# Mutations in a minibinder against a Sulfolobales riboflavin kinase

The target is riboflavin kinase from Sulfolobales, or possibly one domain of it. Its binding site is a largely helical surface, with a leucine-rich hydrophobic patch bordered by charged side chains.

Target sequence: MIKLTDEGEKMLRECAESLVDLFAKNRIVKIKAKVTSGLGEGRIFVSLPYYMEAFNKFLGFQPYPGTLNAVIYDRISMENRLLLDLSRGILIPEHKEPNRVLGSVKAFPASINSVSPVAVVIPTRTTHPKSVVELLSPHKLREKLELEDGDEIEIEVYL

Starting binder, 63 residues: SLRSIFRRLFDIEDEEEFDKLFDGFMDTSENAKNGEEVSEEELEEAVDAVLHFLYYYYFERPQ

Co-folded model of the target and the binder:
Amino acid sequence: MIKLTDEGEKMLRECAESLVDLFAKNRIVKIKAKVTSGLGEGRIFVSLPYYMEAFNKFLGFQPYPGTLNAVIYDRISMENRLLLDLSRGILIPEHKEPNRVLGSVKAFPASINSVSPVAVVIPTRTTHPKSVVELLSPHKLREKLELEDGDEIEIEVYL
Amino acid sequence: SLRSIFRRLFDIEDEEEFDKLFDGFMDTSENAKNGEEVSEEELEEAVDAVLHFLYYYYFERPQ
Repeated sequence: MIKLTDEGEKMLRECAESLVDLFAKNRIVKIKAKVTSGLGEGRIFVSLPYYMEAFNKFLGFQPYPGTLNAVIYDRISMENRLLLDLSRGILIPEHKEPNRVLGSVKAFPASINSVSPVAVVIPTRTTHPKSVVELLSPHKLREKLELEDGDEIEIEVYL
Repeated sequence: SLRSIFRRLFDIEDEEEFDKLFDGFMDTSENAKNGEEVSEEELEEAVDAVLHFLYYYYFERPQ
């Protein structure tokens, strides 16, 4: 969430919480993006036993081990991406292991070009810019949708 | 102040038009906070203002 440093910004944040809680009920937003390659980090994190089990428990599907990454390129889609930060979503809690803490993940059910199930996943400790969207599915989405880097997709996100 | 934030976010020269925007946002926000009725149009306008601020904050604010 935004760090606010004066009374005016604090009031705006308080207004936003109530407004977005009401706005998000049963709403679907669209995010347009272009497929991009990551550094393989999605495969690593999805393959961790805790996350594999948690995604199945909270999202209702066993994910393909990996994420489809895409970069948002228009303002309206970016605003909808920022709306996800203010929305509740499905919280996948953090998990402590002896050598590390696996951070929490906020997820939203979604579809891509009418293919489902899909989820947008936003790890609390993400190092990605907000313009990068990570997509999770039991399908290998690149194959299912015949996607290559640079191809455009439309993501319907269920708030 | 919140009013000054709105001044920065919206380039509205007409004071009456600006006051309508700002007062509308404040009224809508107060009604939402208190659980009072808010029309879909009012809600969409208020959320648009919030998103305009967030976009400015993350992508247009000088570092």

The binder meets this surface with three helices, chiefly the third. Every structure and every effect on binding described here is predicted by computation rather than measured. Each candidate is made from, and compared with, the best design so far, called the reference.

(1) Binder tyrosine 58, which lies in helix 3 against target Leu82 and Lys130, is mutated to phenylalanine. The modelled interface deteriorates sharply, and the starting design remains the reference. No reliable binding arrangement emerges. Since only a hydroxyl is removed, a polar group may be needed beside the target's charged Lys130.

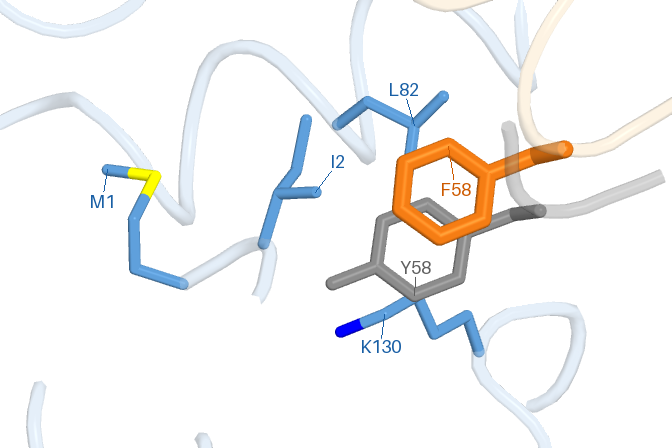
Tyrosine 58 to phenylalanine, overlaid on the reference pose, with the old side chain gray, the new one orange, and target residues including Leu82 and Lys130 blue. Here and below, any dashes link polar atoms that lie close in one sampled model; some don't hold up in repeat predictions, and the text doesn't count them.

(2) This candidate combines leucine 2 to proline in helix 1 with tyrosine 55 to methionine in helix 3. Leu2 touches target Leu12, and Tyr55 touches target Arg75, Met78 and Glu79. The result is a better predicted binder and becomes the reference. Both positions keep their partners, while Pro2 adds target Gly8 and Met11, and Met55 adds target Leu82. Packing also shifts around target Leu12, Cys15 and Leu19. Flexible methionine may follow the surface better than a ring, but neither mutation can be credited alone.

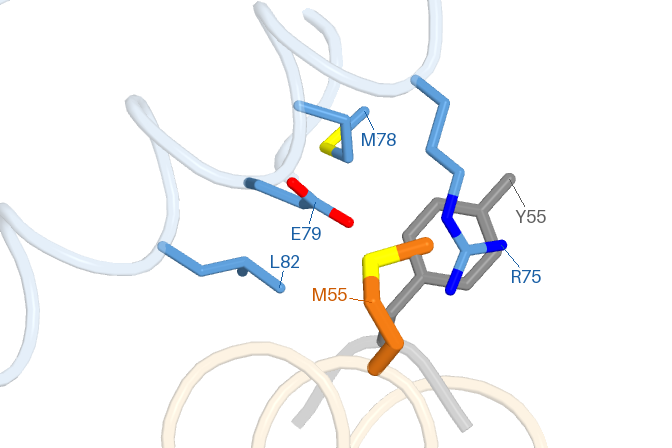
Tyrosine 55 to methionine, with target Arg75, Met78, Glu79 and Leu82.

(3) In helix 2, serine 29 to tryptophan replaces a small residue resting against target Cys15 and Leu19. By the model, the candidate is far less likely to bind. It has no dependable placement, probably because the indole ring cannot fit where the helices approach closely.

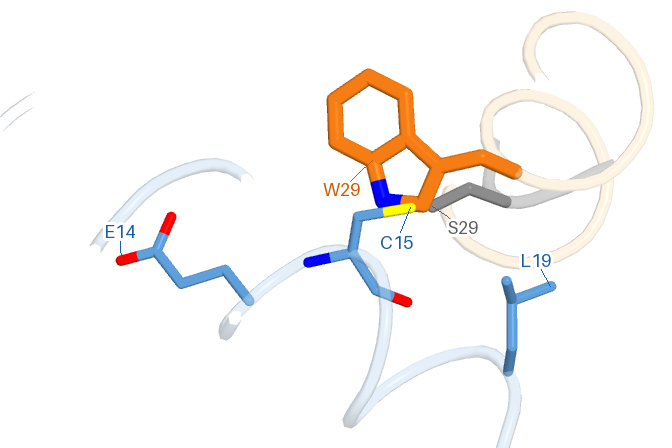
Serine 29 to tryptophan, with target Glu14, Cys15 and Leu19.

(4) Lysine 33 to leucine alters a helix 2 residue that only grazes target Ser18. The modelled interface deteriorates greatly. Leu33 remains just as peripheral, while binder Met26, Ser29 and Val38 lose contact with target Cys15, Leu19 and Leu22, respectively. Replacing a charge at the rim may disturb the seating of this helix and the following loop.

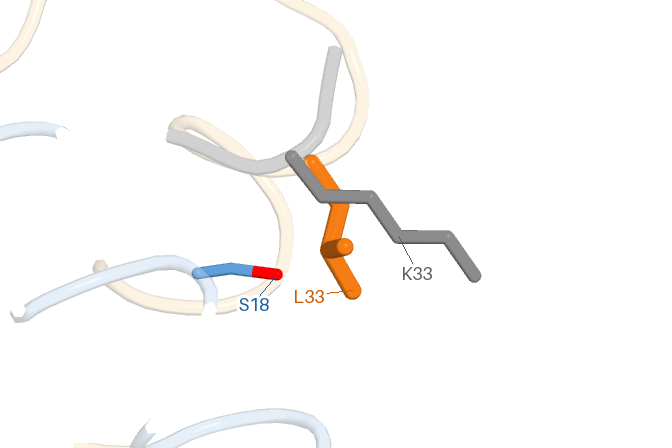
Lysine 33 to leucine, with target Ser18.

(5) Serine 29 to leucine puts an aliphatic side chain at the contact with target Cys15 and Leu19. This gives a much poorer predicted binder, with no trustworthy complex. Leucine suits such neighbors chemically, so lack of room is the likelier cause.

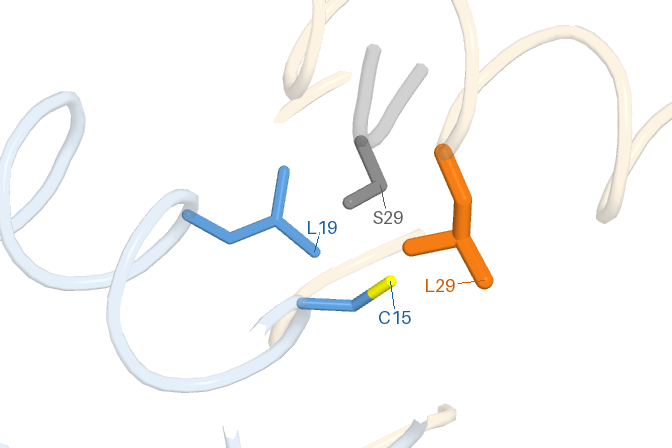
Serine 29 to leucine, with target Cys15 and Leu19.

(6) Tyrosine 58 to asparagine exchanges the ring beside target Leu82 and Lys130 for a short amide. The modelled interface improves, and the mutation is carried forward. Asn58 keeps both contacts, and binder Tyr56 now lies against target Glu9 and hydrogen-bonds to it. Together with the phenylalanine result, this suggests that polarity matters more than a ring at position 58.

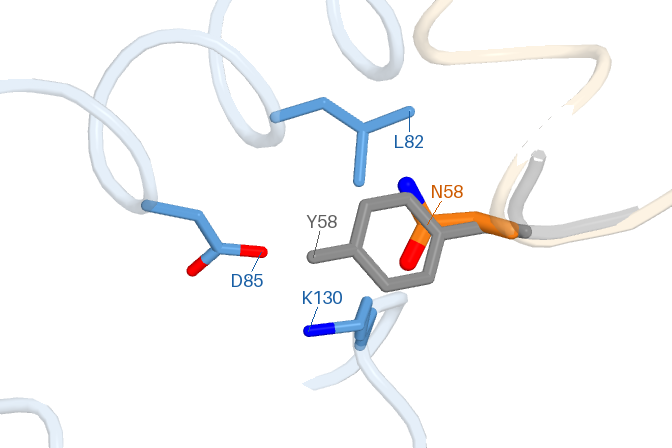
Tyrosine 58 to asparagine, with target Leu82, Asp85 and Lys130.

(7) Proline 2 to phenylalanine is paired with leucine 51 to glutamate. Pro2 contacts target Gly8, Met11 and Leu12, while Leu51, in helix 3, contacts target Glu79 and Leu83. Binding becomes far less likely, by the model, and the contacts cannot be assigned with confidence. The ring may crowd the target helix, the new acid may repel target Glu79, or both.

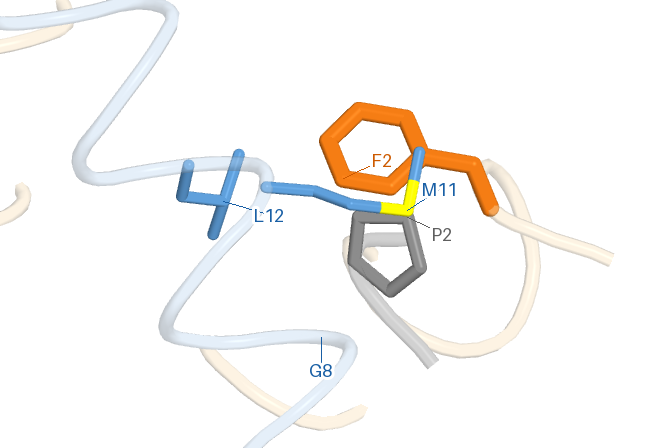
Proline 2 to phenylalanine, overlaid on the reference pose, with target Gly8, Met11 and Leu12.

(8) The mutations are serine 1 to alanine and methionine 26 to phenylalanine. Terminal Ser1 hardly reaches target Gly8, whereas Met26, in helix 2, rests on target Cys15. The candidate is a far poorer predicted binder and lacks a well-defined position on the target. A rigid ring may fit badly at position 26, although the two effects are not separated.

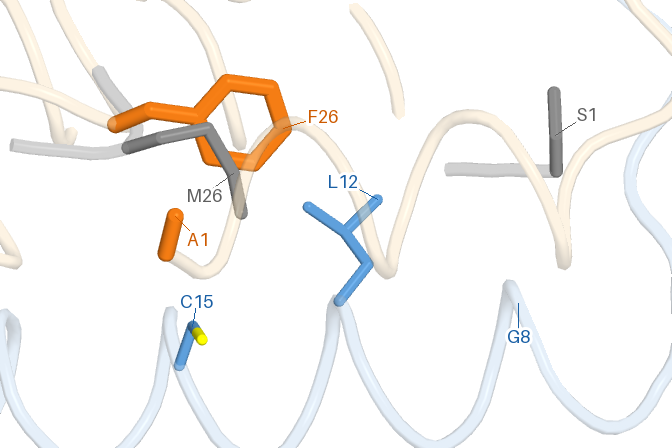
Methionine 26 to phenylalanine and serine 1 to alanine, with target Gly8, Leu12 and Cys15.

(9) Glutamate 40 to tyrosine changes a helix 3 residue that forms a salt bridge with target Arg27. The modelled interface deteriorates severely. No convincing complex is predicted, plausibly because neutral tyrosine cannot maintain the charge pair.

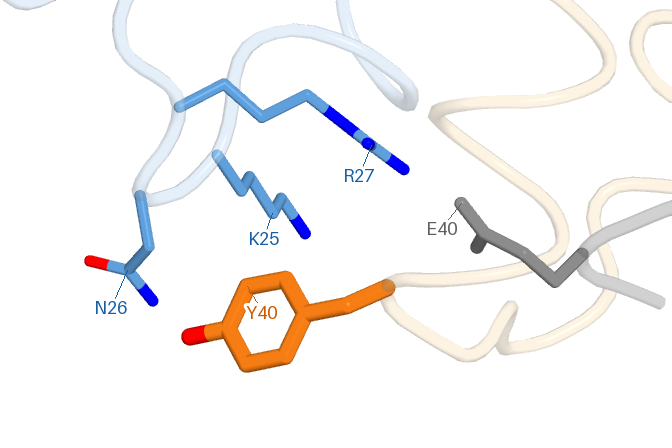
Glutamate 40 to tyrosine, overlaid on the reference pose, with target Lys25, Asn26 and Arg27.

(10) Threonine 28 to asparagine affects a helix 2 residue in marginal contact with target Leu19. The model makes this candidate much less likely to bind and cannot place it reliably. So faint a contact does not explain the result.

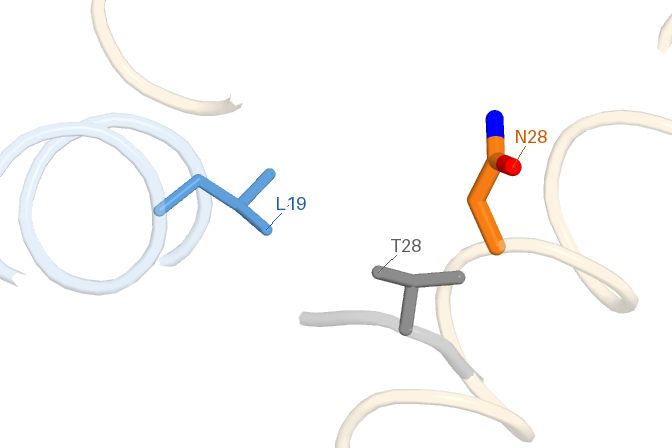
Threonine 28 to asparagine, overlaid on the reference pose, with target Leu19.

(11) Serine 29 to alanine, against target Cys15 and Leu19, accompanies glutamine 63 to asparagine, at a terminus with no persistent target contact. A poorer predicted binder results. Ala29 keeps both partners and binder Tyr57 reaches target Leu4, but binder Phe53 and Tyr56 leave target Arg13 and Glu9, respectively. These distant losses may account for the decline, though they cannot be traced to either mutation.

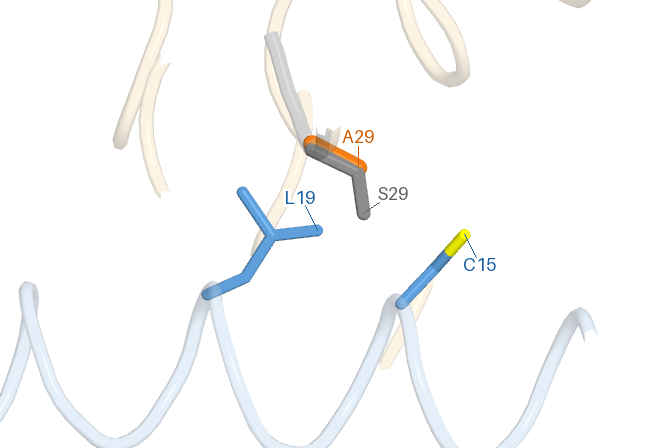
Serine 29 to alanine, with target Cys15 and Leu19.

(12) Helix 3 receives leucine 43 to isoleucine and tyrosine 56 to lysine. Leu43 sits against target Leu22 and Phe23, and Tyr56 hydrogen-bonds to target Glu9. The modelled interface deteriorates greatly, leaving the binder's placement uncertain. Branching nearer the backbone may spoil packing at position 43, or lysine, despite its complementary charge, may not reproduce the tyrosine contact.

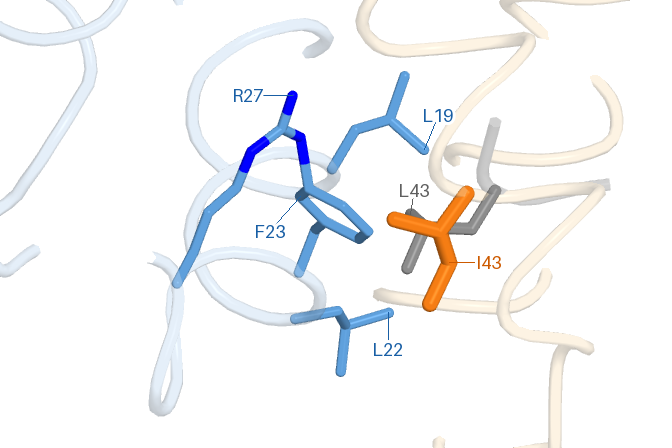
Leucine 43 to isoleucine, with target Leu19, Leu22, Phe23 and Arg27.

(13) Tyrosine 56 to phenylalanine removes the hydroxyl from the residue bonded to target Glu9. By the model, the candidate is less likely to bind. Phe56 has no lasting contact with the target, and binder Asn58 loses target Leu82. The hydrogen bond appears to hold this ring at the interface.

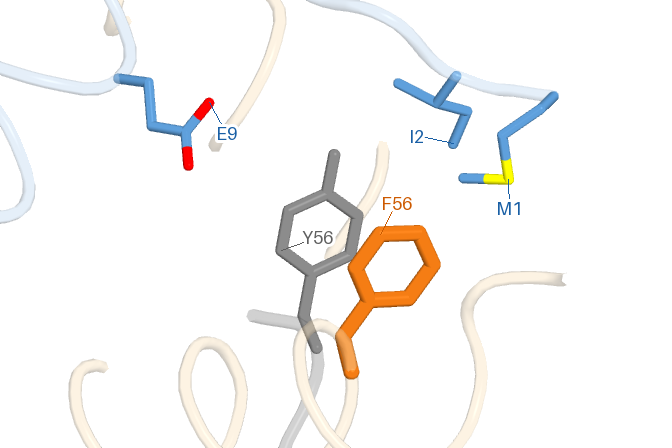
Tyrosine 56 to phenylalanine, with target Met1, Ile2 and Glu9.

(14) Glutamate 40 to leucine makes the salt-bridge partner of target Arg27 nonpolar. This is a much poorer predicted binder, without a credible bound arrangement. Aromatic and aliphatic replacements fare alike, which points to the negative charge as the useful feature.

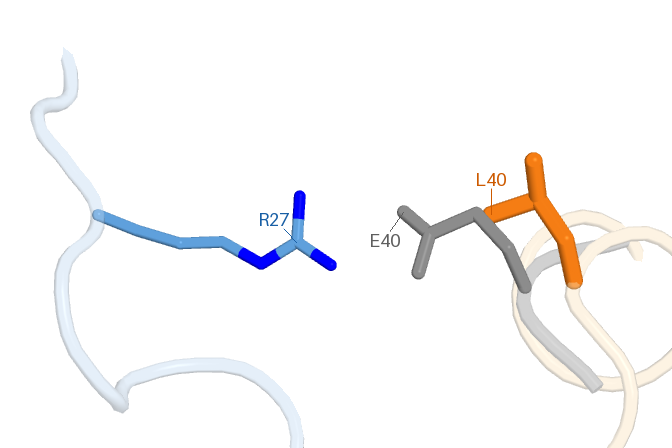
Glutamate 40 to leucine, overlaid on the reference pose, with target Arg27.

(15) Leucine 51 to lysine introduces a positive charge at the contact with target Glu79 and Leu83. The candidate is more likely to bind, by the model, and becomes the reference. Lys51 retains both contacts and adds a hydrogen bond to target Asn80, while binder Val47 gains target Leu83. The lysine's hydrocarbon stem probably stands in for leucine, with its amine suiting the polar, acidic surroundings.

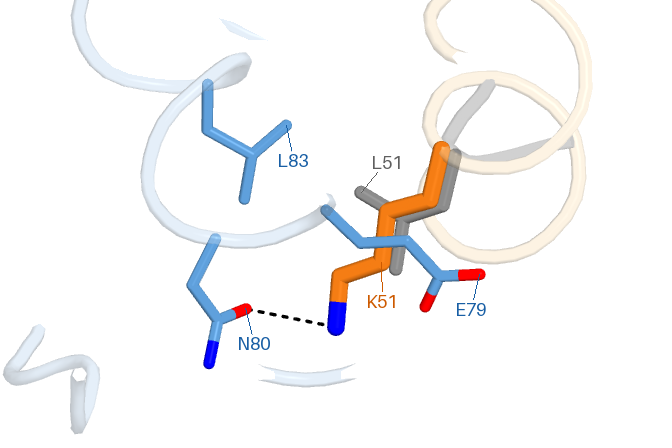
Leucine 51 to lysine, with target Glu79, Asn80 and Leu83.

(16) Phenylalanine 6 to methionine is combined with methionine 55 to phenylalanine. Phe6, in helix 1, just brushes target Leu12, and Met55 spans target Arg75, Met78, Glu79 and Leu82. The modelled interface deteriorates sharply, so the reference stands. Binder Met6 and Phe25 settle against target Leu12 and binder Phe53 reaches target Glu9, but Phe55 loses target Glu79. A rigid ring may suit this partly charged patch poorly, although the mutation at position 6 could also be responsible.

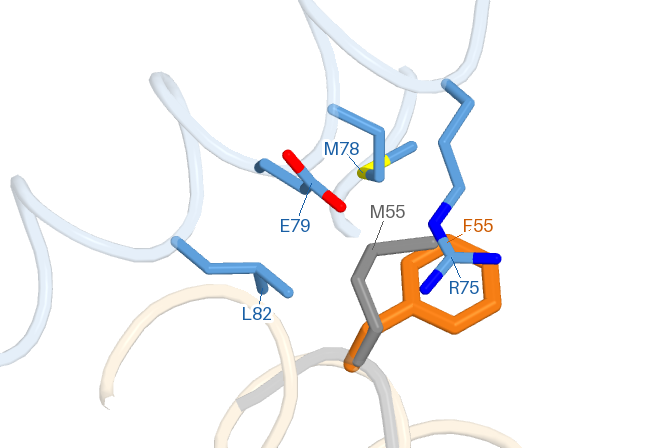
Methionine 55 to phenylalanine, with target Arg75, Met78, Glu79 and Leu82.

Candidate 15 is the best design overall and a far better predicted binder than the start. It carries leucine 2 to proline, leucine 51 to lysine, tyrosine 55 to methionine and tyrosine 58 to asparagine.

Final sequence: SPRSIFRRLFDIEDEEEFDKLFDGFMDTSENAKNGEEVSEEELEEAVDAVKHFLMYYNFERPQ

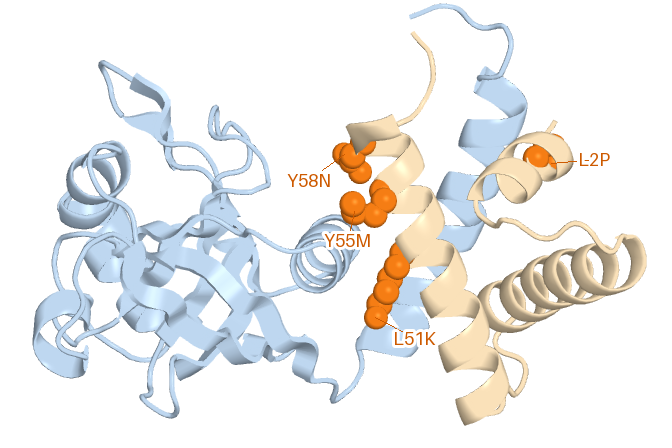
The final complex, with the target pale blue, the binder pale orange and the side chains that differ from the start as orange spheres.

For this target, the predictions favor a hydrophobic center with matched polar groups around it. Binder Pro2, Ile5 and Phe53 cover target Leu12. Binder Phe25, Met26, Leu43, Val47 and Val50 cover the helical face from target Cys15 to Phe23, and binder Leu54 meets target Leu82, Leu83 and Leu86. Most of these roles are read from the modelled structure and are not tested individually.

At the rim, the predictions favor an acid at binder position 40 for target Arg27, lysine at 51 for target Glu79 and Asn80, a tyrosine hydroxyl at 56 for target Glu9, and a small polar residue at 58 beside target Lys130. Serine is preferred at 29, and Pro2 and Met55 are supported as a pair. The predictions disfavor bulk at 29, neutral replacements at 40 and phenylalanine at 56 or 58. Less certainly, because these come only in paired mutations, they also disfavor phenylalanine at 2, 26 or 55 and an acid at 51. Binder Thr28 and Lys33 are best retained, since even residues that scarcely meet the target can carry a large predicted cost when replaced.